# Nanobody designs against a phage gp6-like head-tail connector protein

Target, a phage gp6-like head-tail connector protein from Bacillota: MTDLVKVKKDFITLSSLSEEEAGKYESLIYMETEYINSLLKNDGDENKNTVVFLCAARAYYQYVLTNQSEGITSFKAGDVSYSIDTSSNLENAKAICNFAFEQCTSLIKDKGFAFEAV

Starting binder, a 120-residue nanobody (VHH): QVQLQESGGGLVQPGGSLRLSCAASGSSFIFDVVGWYRQDPGKGRELVALILKDGTPFYAGSVKGRFTISRDNAKNTVYLEMSSLKPEDTAVYYCNAYYGSSSSGQRTFWGQGTQVTVSS

A model of the two together, with the target as the first chain:
């Protein structure tokens, strides 16, 4: 079985959340880990560092999606304008997922079902 | 043909500093993600730090505050500045780069590694 402590550790690395705050996302981490495990060719690969990181990267992408609606891409108040660019956070999370997936392509089942990087 | 070359490893005392370099050749493109990994004998590679195309860095908790990853896109080189080195940082350090727009089948590239030894 996958060591979810390792997956959470990588999720913390990516999200910069505290241990306590990252605990709020344990269900998300579990769900992404279960999905990736269903795609593995071989038993025992679920604890390889690259697979653990892929699980964490996918959870991180979903975390970013969930929190994206709190961002403001542009805002004007009186004569002051500023913007908060949350779209770069999502693009960064997507790049990390694609990076992580490429490290795992040999471990993933090749059944015509494409593993879709987010 | 893309090649990555690590350099800058060596023997250093605890508390010392090193600067690792990962230089890319055989391409003019800017990698989407570059990472530093380290490996003890008989163990898997452990993520140390990542840097994205825009310069955004990510650090493993064990090195945060002590290591700094940076990139120089004009030189196609990524750096890992390591300070306050501990014996636990002893490992072979590898860089890994990802380029998603590659038209070949290969989108990820590994260097050959550079040894870092922290010992009195």
């Amino acid at each position: 079985m996958t060591d979810l402590v390792k997956v959470k550790k990588d999720f913390i690395t990516l999200s910069s959340l505290s241990e306590e705050e990252a605990g709020k996302y344990e269900s998300l981490i579990y769900m992404e880990t279960e999905y990736i495990n269903s795609l593995l060719k071989n038993d025992g690969d679920e604890n390889k560092n690259t697979v653990v990181f892929l699980c964490a990267a996918r959870a991180y992408y979903q975390y970013v999606l969930t929190n994206q609606s709190e961002g403001i891409t542009s805002f004007k108040a009186g004569d002051v304008s500023y913007s908060i660019d949350t779209s770069s956070n999502l693009e960064n999370a997507k790049a990390i997922c694609n990076f992580a997936f490429e490290q795992c392509t040999s471990l993933i089942k090749d059944k015509g079902f494409a593993f879709e990087a987010v | 043909q893309v090649q990555l070359q690590e350099s800058g490893g060596g023997l250093v005392q605890p508390g010392g500093s090193l600067r690792l370099s990962c230089a890319a050749s055989g391409s003019s493109f800017i990698f989407d993600v570059v990472g530093w990994y380290r490996q003890d004998p008989g163990k898997g590679r452990e993520l140390v730090a990542l840097i994205l195309k825009d310069g955004t860095p990510f650090y493993a908790g064990s090195v945060k505050g002590r290591f700094t990853i940076s990139r120089d896109n004009a030189k196609n080189t990524v750096y890992l500045e390591m300070s306050s080195l501990k014996p636990e940082d002893t490992a072979v350090y590898y860089c890994n780069a990802y380029y998603g727009s590659s038209s070949s089948g290969q989108r990820t590239f590994w260097g050959q590694g550079t040894q870092v030894t922290v010992s009195s």

The site was largely helical. The target's F99 was contacted by the binder's V33 (CDR1), Y37 (framework), L50 (CDR2) and Y98 (CDR3). CDR2 also covered target L14, N92 and I96, CDR3 reached target N98, E102 and Q103, and framework residues R45 and L47 met target N49 and F53. Numbering is sequential along each chain rather than by an antibody scheme, and residues are the binder's unless assigned to the target.

All structures and binding changes were computed, and none was checked experimentally. Each design was made from, and compared with, the best one so far, called the reference.

Design 1. V33L+Y98M+R107T replaced V33, which rested on target A95 and F99, and two CDR3 residues: Y98, against target N98, F99 and E102, and R107, against target E102. In the predictions, the set appeared to compromise binding severely and was dropped. The binder docked differently, with L33 on target L14, M98 grazing target Y60, N92 and I96, and T107 making no lasting contact. Losing the aromatic ring while enlarging residue 33 may have spoiled the fit around target F99.

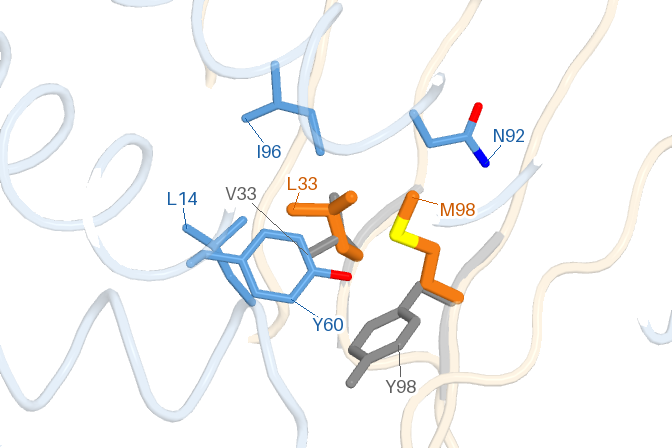
Y98M and V33L near target L14, Y60, N92 and I96, with the old binder laid onto the new pose (old side chains gray, new ones orange, target residues blue). Dashes in these pictures mark polar contacts in a single prediction; a bond that most other predictions lack is treated as absent in the text.

Design 2. V33L alone lengthened the CDR1 side chain that lay against target A95 and F99. Set against the reference, its predicted binding was far inferior, and valine stayed. The complex could not be modelled with confidence. Leucine is just as hydrophobic but larger and branched farther out, so the space was probably too tight for it.

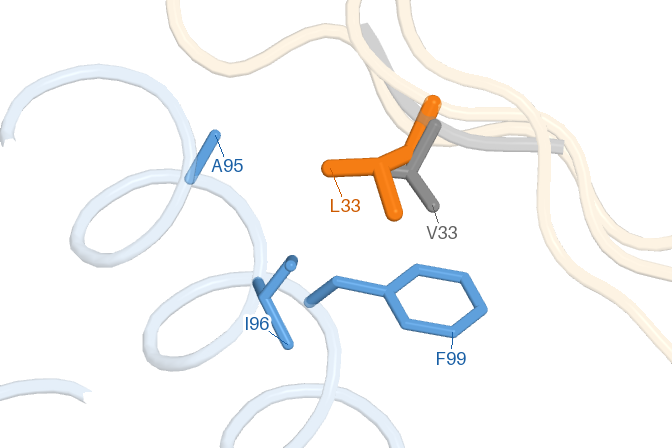
V33L beside target A95, I96 and F99.

Design 3. L50N+L52F+Y59F changed CDR2, where L50 contacted target F99, L52 contacted target N92 and I96, and Y59 brushed target T13. The replacements likely made a much looser binder and were discarded. No reliable binding arrangement emerged. A polar amide beside target F99 or a bulky ring at 52 could each have disturbed the packing.

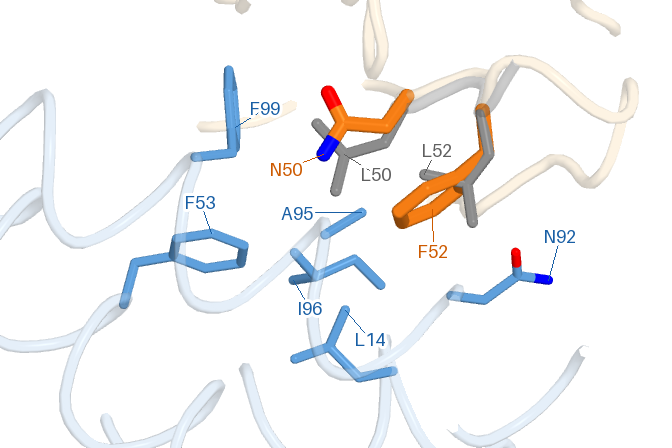
L52F and L50N near target L14, F53, N92, A95, I96 and F99, with the variant laid onto the earlier design's pose.

Design 4. L52I+Y98H+R107W altered the leucine on target N92 and I96, the tyrosine on target N98, F99 and E102, and the arginine on target E102. Modelled recognition of the target was far poorer, so the reference stood. The binder's placement was again uncertain. Histidine offers less hydrophobic surface than tyrosine, and tryptophan removed a positive charge beside a glutamate, but neither effect was isolated.

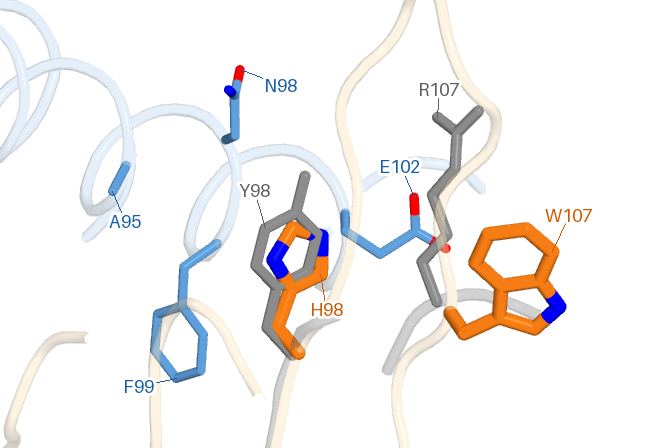
Y98H and R107W beside target A95, N98, F99 and E102.

Design 5. F58Y added a hydroxyl to the CDR2 ring that lay on target L14 and I96. With this replacement the binder was expected to bind more strongly, and it became the reference. Y58 kept both contacts, and nearby D54 gained a hydrogen bond to target N92. Tyrosine may have settled the loop in a more favorable position while preserving the ring's hydrophobic packing.

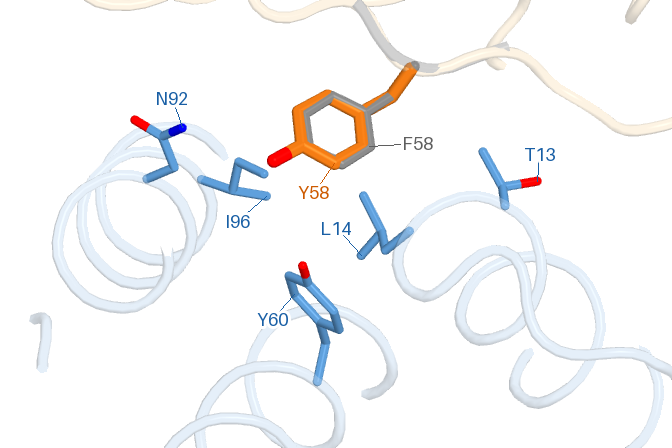
F58Y beside target T13, L14, Y60, N92 and I96.

Design 6. L52F+Y98R+R107H replaced L52, on target N92 and I96; Y98, on target N98, F99 and E102; and R107, which now formed a salt bridge with target E102. By computation, the set appeared to compromise binding and was not kept. The binder shifted: F52 met target D10, T13, L14 and F53, R98 hydrogen-bonded to target Y60 and the backbone of target L14, and H107 skimmed target I72 and I84. These new contacts apparently did not make up for the original ones.

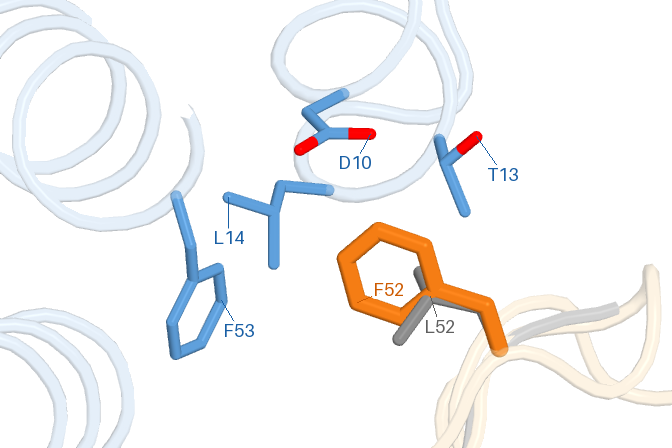
L52F near target D10, T13, L14 and F53, with the old binder laid onto the new pose.

Design 7. N96T+Y98F+R107K made three conservative changes in CDR3. N96 had touched target F99 and hydrogen-bonded to target Q103, Y98 had covered target N98, F99 and E102, and R107 had paired with target E102. Compared with the reference, predicted binding was superior, and all three replacements were carried forward. T96 stayed on target F99 without the hydrogen bond, F98 kept the tyrosine's partners, and K107 lay against target E102 without a salt bridge. A less polar surface around target F99 may have helped, though no single replacement could be credited.

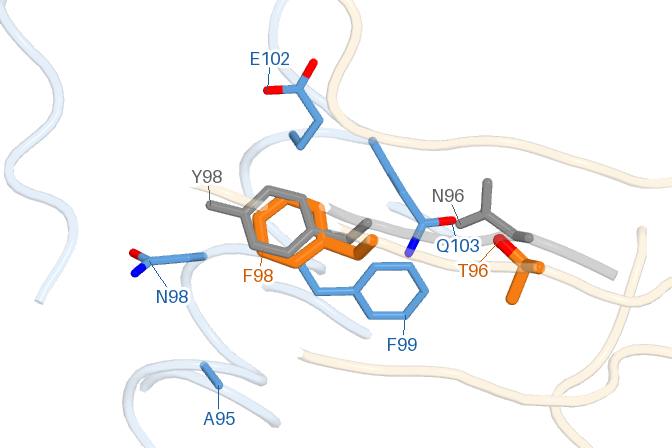
Y98F and N96T beside target A95, N98, F99, E102 and Q103.

Design 8. F98M exchanged the ring lying on target N98, F99 and E102 for a flexible chain. This likely made the binder far looser, and phenylalanine was retained. M98 no longer reached target E102, and contacts were also lost from K107 to target E102, Y58 to target Y60 and R45 to target N49. Y37 and Q106 gained contacts, but K43 came near the like-charged target K6. A flat, rigid ring probably braced the wider interface in a way methionine could not.

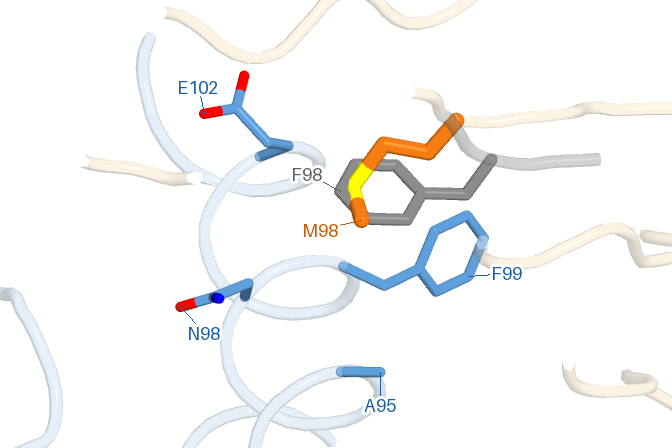
F98M beside target A95, N98, F99 and E102.

Design 9. T108A trimmed a CDR3 residue that by now only lightly touched target F99 and E102. Computed recognition was poorer than in the reference, so threonine stayed. A108 kept just a faint contact with target E102. So small a change in contacts hardly explained the result; threonine may also have supported the loop's shape.

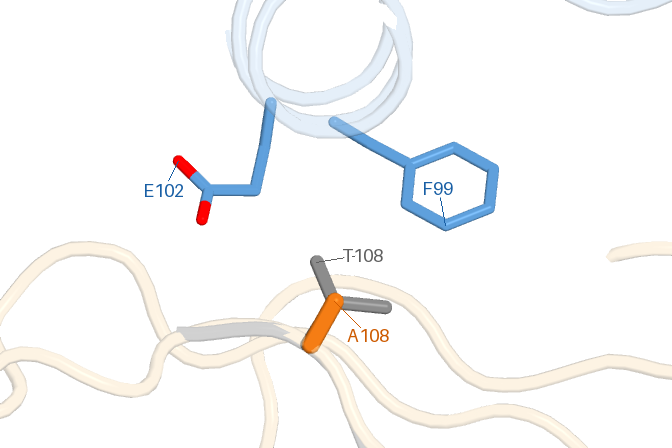
T108A beside target F99 and E102.

Design 10. D54V put a hydrophobic side chain in place of the CDR2 aspartate that hydrogen-bonded to target N92. The variant was expected to bind less strongly and was set aside. V54 only grazed target N92, while Y58 lost target Y60 and K107 lost target E102. Valine's side chain cannot form hydrogen bonds, and that polar link may have helped position the binder.

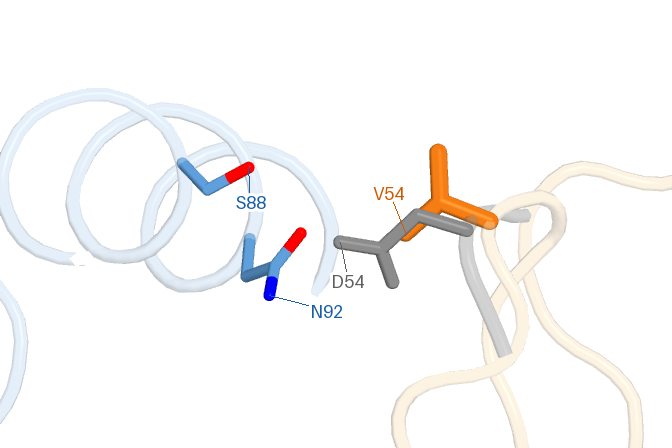
D54V beside target S88 and N92.

Design 11. D54E+Y58E+Y59D changed the aspartate bonded to target N92, the ring then contacting target L14, Y60 and I96, and the tyrosine brushing target T13. In the modelling, the set appeared to compromise binding heavily and was dropped. No dependable complex was obtained. A carboxylate at 58 probably suited the hydrophobic patch poorly, and the clustered negative charges may have strained CDR2.

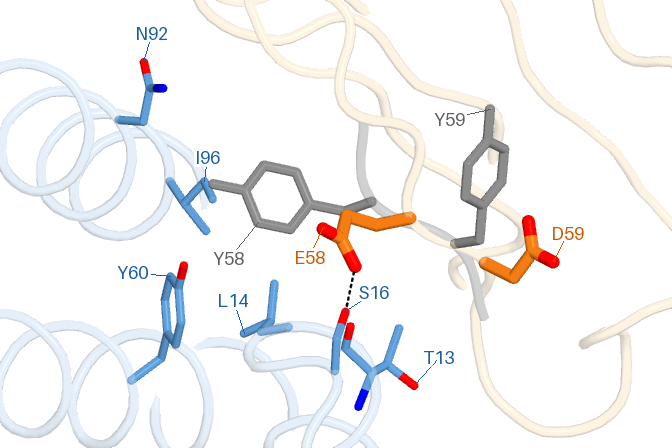
Y58E and Y59D beside target T13, L14, S16, Y60, N92 and I96.

Design 12. Y58F+F98Y+K107N removed a hydroxyl from the ring on target L14, Y60 and I96, added one to the ring on target N98, F99 and E102, and replaced the lysine on target E102. Against the reference, predicted binding was inferior, and none was adopted. All three residues kept the same partners, so the contacts did not explain the decline. The lost positive charge or either hydroxyl change could have contributed.

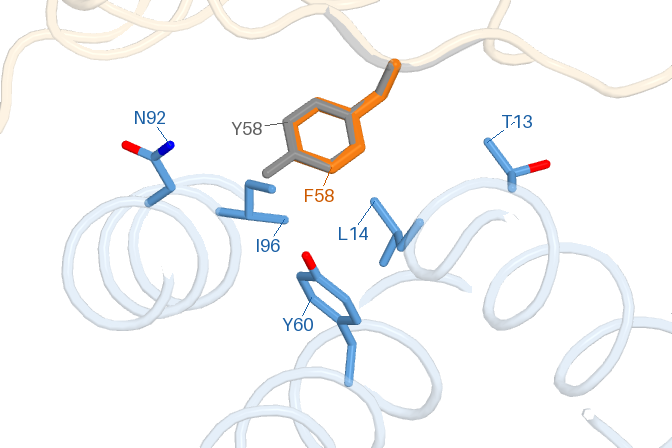
Y58F beside target T13, L14, Y60, N92 and I96.

Design 13. L50V+T56S+Y58V shrank three CDR2 residues: L50, on target F99; T56, hydrogen-bonded to target N92; and Y58, on target L14, Y60 and I96. The likely result was a much looser binder, and the reference was unchanged. V50 had no consistent contact, S56 scarcely reached target N92, and V58 met only target T13 and L14. The valines were probably too short to cover target F99 and I96.

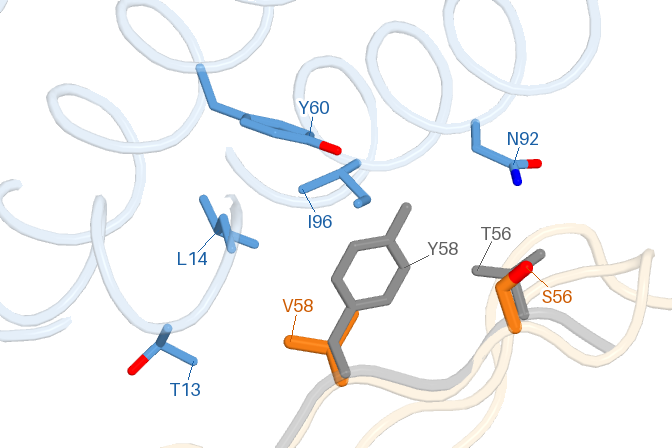
Y58V and T56S beside target T13, L14, Y60, N92 and I96.

Design 14. L52V+T56S+Y58F made small deletions from the side chains of L52, on target N92 and I96; T56, bonded to target N92; and Y58, on target L14, Y60 and I96. Modelled recognition was about equal to that of the reference, which stayed in place. V52 and S56 preserved their contacts, and although F58 lost target I96, V33 picked it up. The site seemed to tolerate modest trimming that kept each side chain's character.

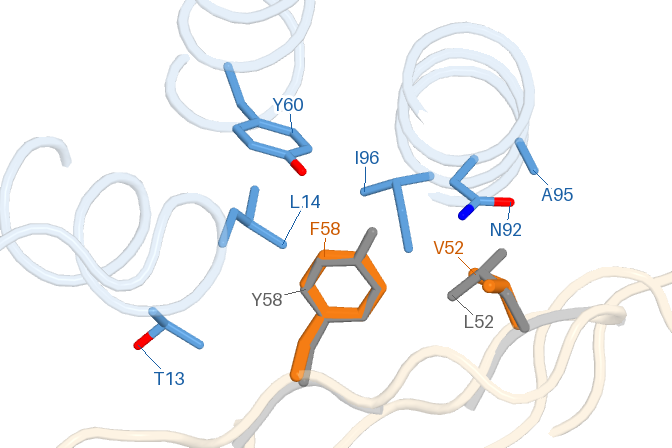
Y58F and L52V beside target T13, L14, Y60, N92, A95 and I96.

Design 15. L52D placed an acid where leucine had lain against target N92 and I96. The binder was expected to bind far less strongly, and leucine was kept. Its position on the target could not be predicted reliably. Burying a charge against target I96 would cost hydration with little in return, which was the probable cause.

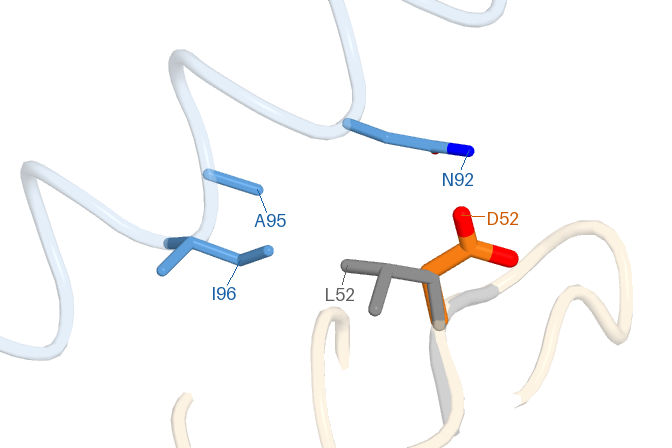
L52D near target N92, A95 and I96, with the variant laid onto the earlier design's pose.

Design 16. T56S+Y59H+F98Y changed the threonine bonded to target N92, the tyrosine skimming target T13, and the ring on target N98, F99 and E102. In the predictions, the set appeared to weaken binding and was not carried forward. All three positions kept their contacts. Y58 lost target Y60, while Y37 and W110 gained target Q103 and L50 gained target F53. F98Y was shared with design 12, hinting that the hydroxyl was unfavorable there, but it was never tested alone.

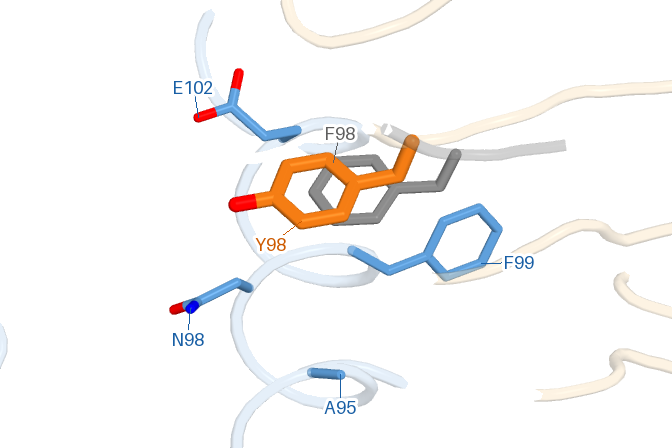
F98Y beside target A95, N98, F99 and E102.

Design 17. L52I+Y59I+K107Q replaced the leucine on target N92 and I96, the tyrosine at the edge of target T13, and the lysine on target E102. Set beside the reference, its computed binding was far inferior, and it was discarded. I52 and I59 kept the old contacts, whereas Q107 no longer held on to the target. Losing the cation near target E102 was a plausible cause, although the isoleucines may also have altered CDR2's shape.

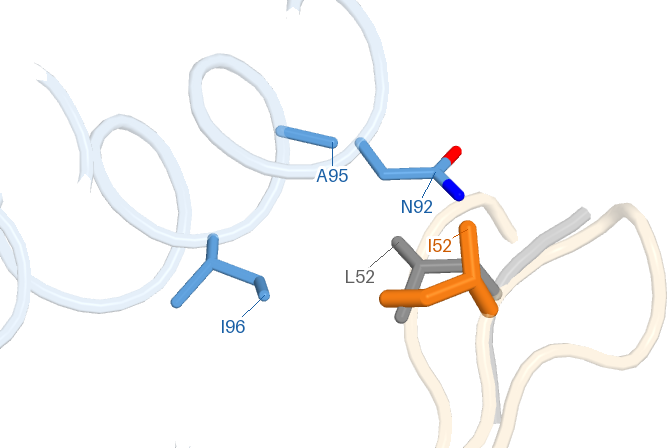
L52I beside target N92, A95 and I96.

The best binder overall was design 7, carrying F58Y+N96T+Y98F+R107K. It was predicted to bind far better than the start, with a confidently modelled interface.

Final sequence: QVQLQESGGGLVQPGGSLRLSCAASGSSFIFDVVGWYRQDPGKGRELVALILKDGTPYYAGSVKGRFTISRDNAKNTVYLEMSSLKPEDTAVYYCTAFYGSSSSGQKTFWGQGTQVTVSS

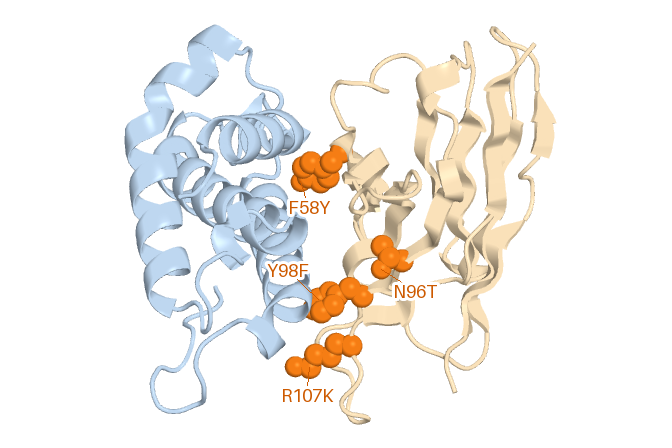
The whole final complex, with the target pale blue, the binder pale orange and side chains that differ from the start as orange spheres.

The predictions favored a close-fitting, mostly hydrophobic surface around target F99, formed by V33, Y37, L50, T96 and an aromatic ring at 98, with phenylalanine there in the best design. They also favored an aromatic residue at 58 over target L14, Y60 and I96, where tyrosine beat phenylalanine in the single comparison, and an aliphatic residue at 52, either leucine or, in one combination, valine. At the polar margin they favored hydrogen bonds to target N92 from D54 and a small hydroxyl-bearing residue at 56, along with threonine at 108. A positive side chain at 107 beside target E102 also seemed preferred, though it was only ever changed alongside other residues. Framework R45 and L47 kept their contacts with target N49 and F53 and were not varied.

The clearest things to avoid, judging from single replacements, were leucine at 33, an acid at 52, valine at 54, methionine at 98 and alanine at 108. Combinations further argued against a shorter or polar residue at 50, a bulky ring at 52 and loss of the ring at 58.